Q: The target is a stress responsive protein from Steroidobacteraceae.

Target sequence: MVKHLVMWRLRAAENGERAEQLASIARAIEAMRNGIHGLQRVELGRDQSQVSDSADLVLYCEFDSWAALQAYETHPLHEQLKRLIGPLRVERRVVDYETGMTLDA

Starting nanobody: DVQLVESGGGLVQPGGSLRLSCAASGDTISKYFMGWYRQAPGKQRELVATIMSSGWEIYADSVKGRFTISRDNAKNTVYLQMNSLRPEDTAVYYCNADRLLPDGRTEEYWGQGTLVTVSS

Structure prediction before any mutation:
Amino acid sequence: MVKHLVMWRLRAAENGERAEQLASIARAIEAMRNGIHGLQRVELGRDQSQVSDSADLVLYCEFDSWAALQAYETHPLHEQLKRLIGPLRVERRVVDYETGMTLDA
Amino acid sequence: DVQLVESGGGLVQPGGSLRLSCAASGDTISKYFMGWYRQAPGKQRELVATIMSSGWEIYADSVKGRFTISRDNAKNTVYLQMNSLRPEDTAVYYCNADRLLPDGRTEEYWGQGTLVTVSS
Repeated sequence: MVKHLVMWRLRAAENGERAEQLASIARAIEAMRNGIHGLQRVELGRDQSQVSDSADLVLYCEFDSWAALQAYETHPLHEQLKRLIGPLRVERRVVDYETGMTLDA
Repeated sequence: DVQLVESGGGLVQPGGSLRLSCAASGDTISKYFMGWYRQAPGKQRELVATIMSSGWEIYADSVKGRFTISRDNAKNTVYLQMNSLRPEDTAVYYCNADRLLPDGRTEEYWGQGTLVTVSS
């Protein structure tokens, strides 16, 4: 099981735009959930803590394998998400890791 | 095809509450983004709230804290609880079901609308 976490910080939105932007991103992510083979779990989260270090959104994905994650990177549905969120984001952070890895204490 | 039927609209005083219902048939709502939109006279239709199959809820800033979207998958029904209603909430409210297809096109269904009037 490979986990793929992406955090975005988004540029400021004018009044009324944010909800439509989030709905568009969410639609694209739900299309991926329904249409990408090897993608087992998808969650989209909106930050609720609003502290100085907060991002705005998190995408959490679980893949069957590293190969499934690689196939995802070029999948048309993922490309569609990138076209939507690319103009909106000002920061992106990614962590990819395999379930069950041990960190040294 | 998905068919959507709204109910629960009506006349209410400012500060009052209404609960809208959207009964769906023809397919299960769990496959779709379910949402409420509204259109006031002379204005463009705007998103009020949407709920994903995952349960994530998105609200317009103008309704946050006052409106709550919810879904009952067993009844194939979506609700909009509207509290602390204001005259600017007066509009026809439409239920929507949509999903994004792999080719980038949207599969989309709309109800007929239900009128909400908030007036003294």

A: All structures and binding effects here are computed predictions, not measurements.

Q: The first step is L100P in CDR3, numbering sequentially along each chain. What happens to the binder, whose L100 rests against target A31?

A: It is predicted to bind more tightly and becomes the current lead. P100 covers target R27, E30 and A31, and its backbone hydrogen-bonds to N34. Binder P102 gains contact with N34, though S53 loses its hydrogen bond to E30. Proline probably stiffens the loop in a shape that suits this helical surface.

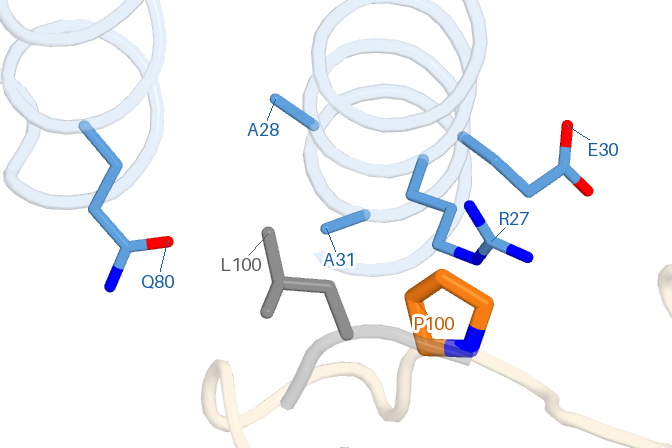
L100P beside target R27, E30 and A31, with the old side chain gray, the new one orange and target residues blue. Here and below, any dashes link polar atoms that lie close in one sampled model; the text counts only contacts that most of the models share.

Q: Binder S53, in CDR2, now has no consistent partner. What does S53T do?

A: Predicted affinity is essentially unchanged, so the current lead stays. Threonine only grazes target E30, apparently too little to matter.

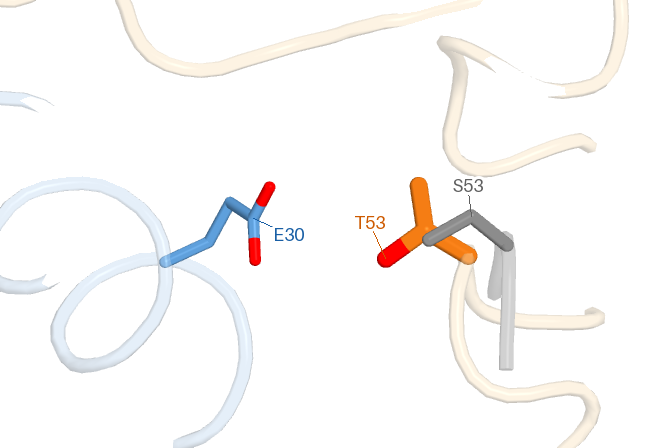
S53T near target E30.

Q: What about M52T + D98Q? M52 in CDR2 contacts target A26, and D98 in CDR3 forms a salt bridge with target R27.

A: The pair is expected to enhance affinity and is carried forward. T52 only brushes A26, where binder W56 gains contact, while framework L47 loses target E20. Q98 lies against R27 and hydrogen-bonds to it. The salt bridge seems dispensable, but neither substitution can be credited alone.

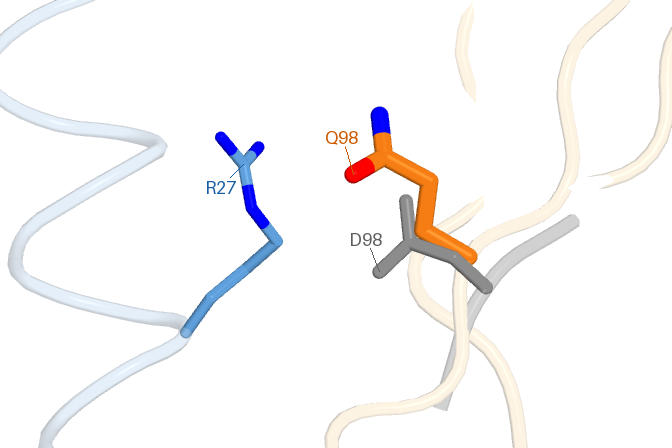
D98Q beside target R27.

Q: In the current lead, S53 hydrogen-bonds to target E30 again, and I58 in CDR2 sits against target A19, L22 and A23. How does S53H + I58V fare?

A: It is predicted to bind much more weakly. H53 hydrogen-bonds to target E30 and R33, but the shorter V58 no longer reaches A23. Poorer hydrophobic packing may be responsible, although the histidine could contribute.

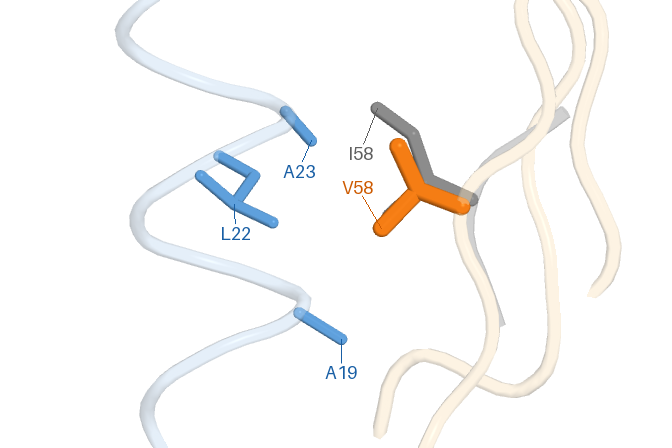
I58V beside target A19, L22 and A23.

Q: And T50M + S53T + T106L? T50 in CDR2 skims target A23, S53 hydrogen-bonds to E30, and T106 in CDR3 skims R27.

A: This is expected to be a stronger binder, and it becomes the current lead. M50 settles against A23, T53 adds packing to the E30 hydrogen bond, and L106 lies against R27, where binder Q98 keeps only its hydrogen bond. Larger nonpolar groups plausibly fill gaps, since even arginine offers a hydrocarbon stem to pack against.

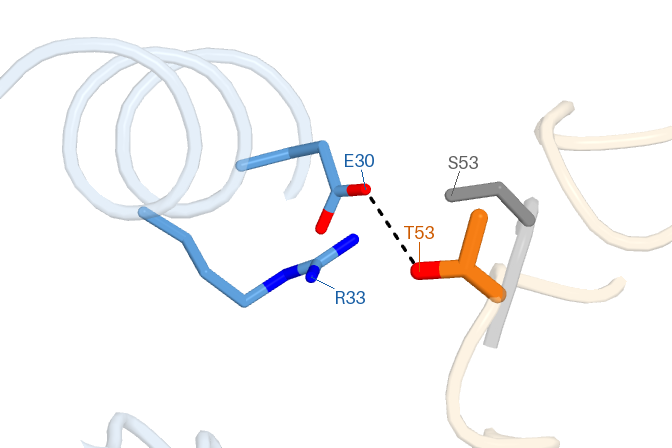
S53T beside target E30 and R33.

Q: What does I58Y do where the isoleucine meets target A19, L22 and A23?

A: It is expected to reduce affinity sharply. Tyrosine keeps all three partners and adds target A26, so the contacts alone don't explain the drop. Its large, flat ring may fit this patch poorly.

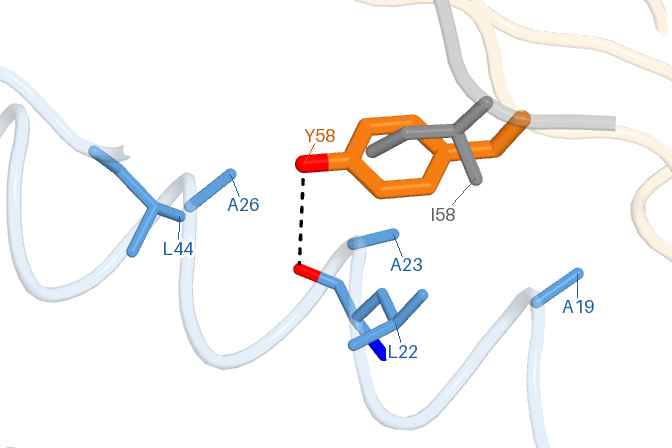
I58Y among target A19, L22, A23, A26 and L44.

Q: Binder L106 leans on target R27. How does L106S compare?

A: The variant is predicted to bind worse. The small, polar serine finds no lasting partner, suggesting that leucine's packing against R27 is useful.

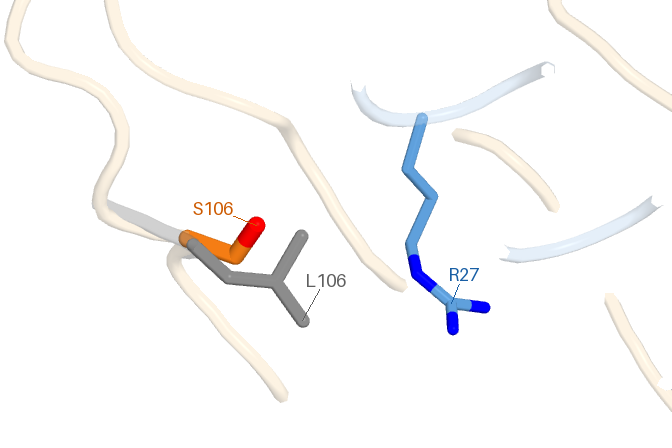
L106S near target R27.

Q: Next is F33N + T52V. F33, in CDR1, spans target A26, R27 and E30, while T52 just reaches A26.

A: A weaker binder is expected. N33 hydrogen-bonds to E30 but gives up the ring's packing, and V52 only grazes A26 and E30. One polar bond probably cannot replace a broad aromatic surface, though the two effects aren't separated.

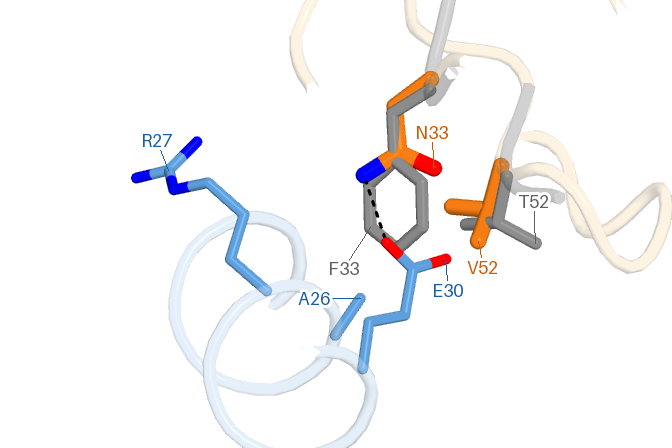
F33N + T52V beside target A26, R27 and E30.

Q: What about F33L + Y59S + P102Y? F33 covers target A26, R27 and E30, Y59 in CDR2 brushes A19, and P102 in CDR3 contacts N34.

A: Together they are predicted to bind more weakly. L33 misses A26, S59 still brushes A19, and Y102 only skims target N34, G35 and L77. Binder W56, I58 and L106 also lose their packing with A26, A23 and R27, respectively. The interface seems to loosen broadly, with no single cause established.

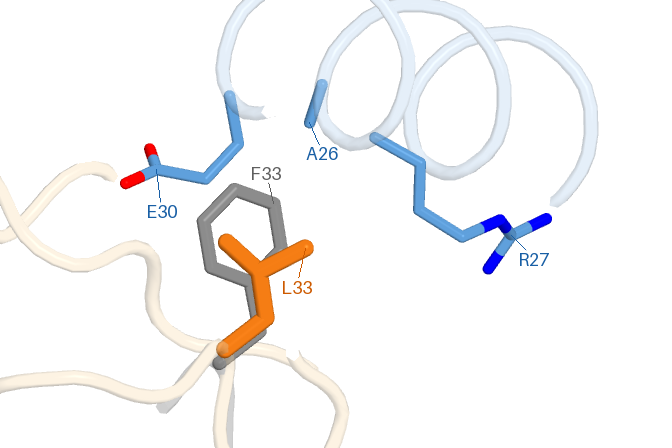
F33L beside target A26, R27 and E30.

Q: How about F33L + T53S + L106D? F33 has those same partners, T53 packs against and hydrogen-bonds to target E30, and L106 rests on R27.

A: Affinity is expected to fall steeply. L33 again misses A26, and binder I58 loses A23. S53 hydrogen-bonds to target E30 and R33, and binder L101 gains N34, but D106 makes no steady contact despite its charge complementing R27. The new interactions apparently cannot repay the lost packing.

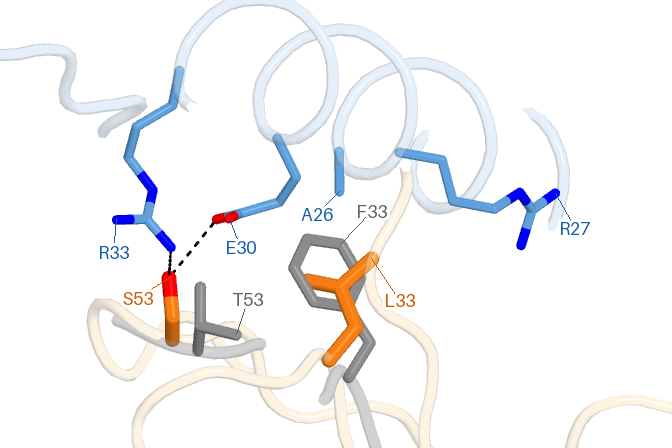
F33L + T53S beside target A26, R27, E30 and R33.

Q: I58 contacts target A19, L22 and A23, while P100 covers R27, E30 and A31 and hydrogen-bonds to N34. What follows from I58L + P100G?

A: The design is predicted to bind far worse. Its placement on the target is too uncertain to assign contacts. Leucine's different branching or glycine's flexibility could be responsible.

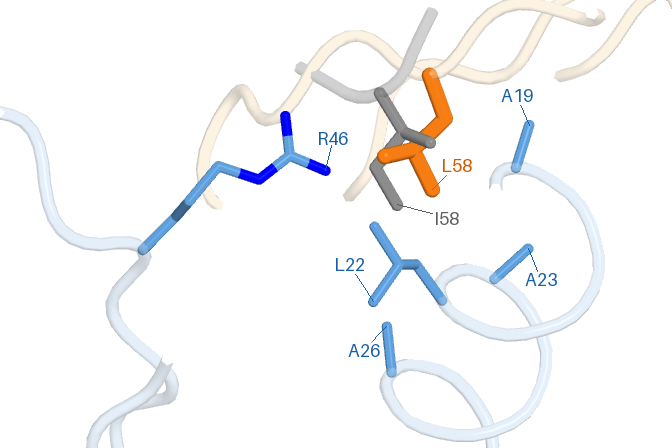
I58L near target A19, L22, A23, A26 and R46.

Q: And I58G + Q98R, with I58 on that same patch and Q98 hydrogen-bonded to target R27?

A: This is expected to be a much weaker binder, again without a reliable binding arrangement. Glycine removes the hydrophobic side chain, and arginine could repel R27, but both explanations are tentative.

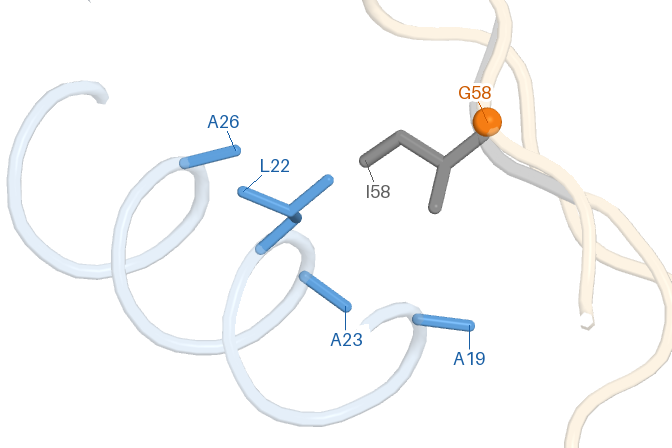
I58G, laid onto the earlier design's pose, near target A19, L22, A23 and A26.

Q: P100L restores the starting residue where proline meets target R27, E30, A31 and N34. What is the effect?

A: It is expected to reduce affinity greatly. Leucine touches target R27, A28 and A31 but loses E30 and the backbone bond to N34. Binder Q98 regains packing on R27, while P102 and L106 lose their contacts. This supports the idea that proline organizes the surrounding loop.

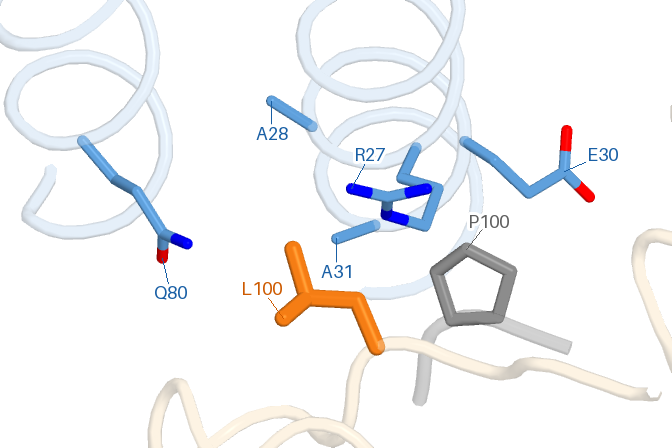
P100L beside target R27, A28, E30 and A31.

Q: What about Y59M + P102G? Y59 lightly touches target A19, and P102 sits against N34.

A: The pair is predicted to bind better and becomes the current lead. M59 still only grazes A19, and G102 lightly touches target A31, N34, G35 and L77. These contacts don't explain the gain, though glycine might let the loop settle more comfortably.

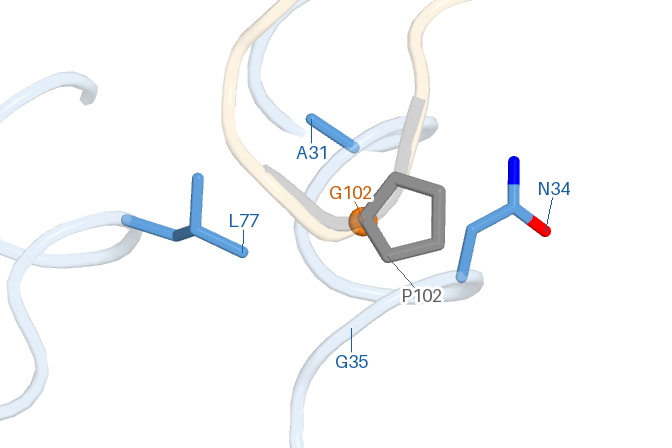
P102G near target A31, N34, G35 and L77.

Q: G102 skims those target residues. What does G102R do?

A: It is predicted to bind more weakly. Arginine packs against N34 but loses the other light contacts. This turn may prefer glycine's small size and backbone freedom.

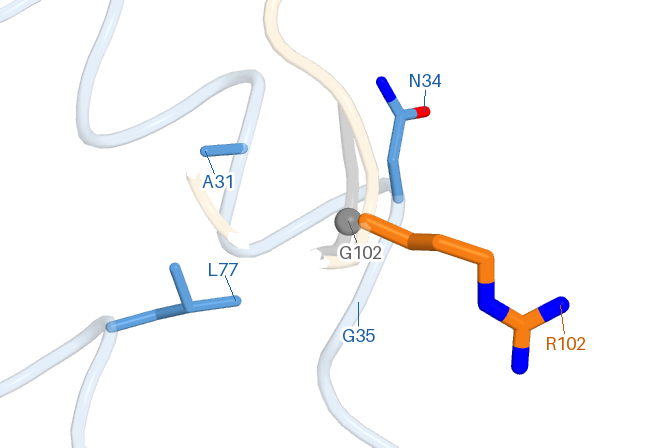
G102R near target A31, N34, G35 and L77.

Q: How does W56I + P100N fare? W56, in CDR2, spans target L22, A26, L44, R46 and L57, while P100 covers R27, E30 and A31 and hydrogen-bonds to N34.

A: Much weaker binding is predicted. I56 retains only L44, N100 keeps only A31 and the backbone bond, and binder T53 loses its hydrogen bond to E30. Shrinking two broad contacts at once probably accounts for the loss.

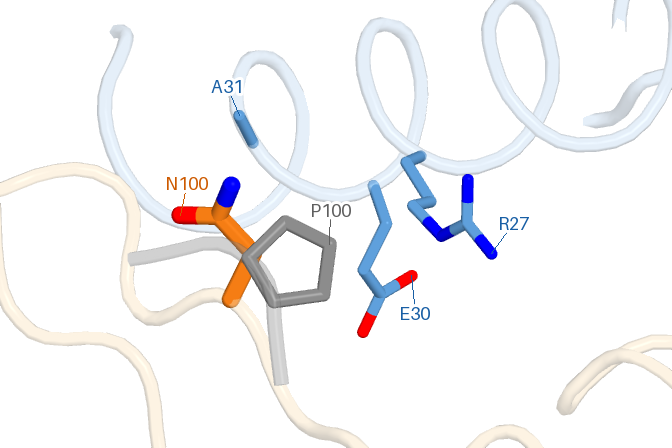
P100N beside target R27, E30 and A31.

Q: Which design is best overall?

A: The one carrying T50M + M52T + S53T + D98Q + Y59M + L100P + P102G + T106L. It is predicted to bind far more tightly than the start, with a confidently modelled interface.

Final nanobody: DVQLVESGGGLVQPGGSLRLSCAASGDTISKYFMGWYRQAPGKQRELVAMITTSGWEIMADSVKGRFTISRDNAKNTVYLQMNSLRPEDTAVYYCNAQRPLGDGRLEEYWGQGTLVTVSS

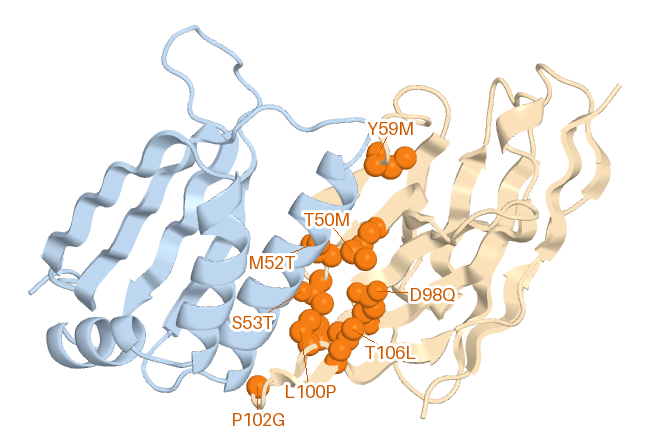
The whole final complex, with the target pale blue, the binder pale orange and side chains that differ from the start as orange spheres.

Q: What does this target want from a binder?

A: The predictions favor close, largely nonpolar packing along the helical face from target A19 to N34. Binder I58 and M50 cover the A19–A23 end, W56 bridges to strand residues L44, R46 and L57, and aromatic F33 spans A26, R27 and E30. Proline at 100 and leucine at 106 have the clearest support from single substitutions. Neutral hydrogen-bonding side chains, T53 for target E30 and Q98 for R27, complete the interface, and glycine suits binder position 102.

The predictions disfavor trading packing for polar contacts, shrinking F33 or W56, and placing arginine at 102. Every variant replacing I58 is expected to be a much weaker binder, although only tyrosine is examined alone.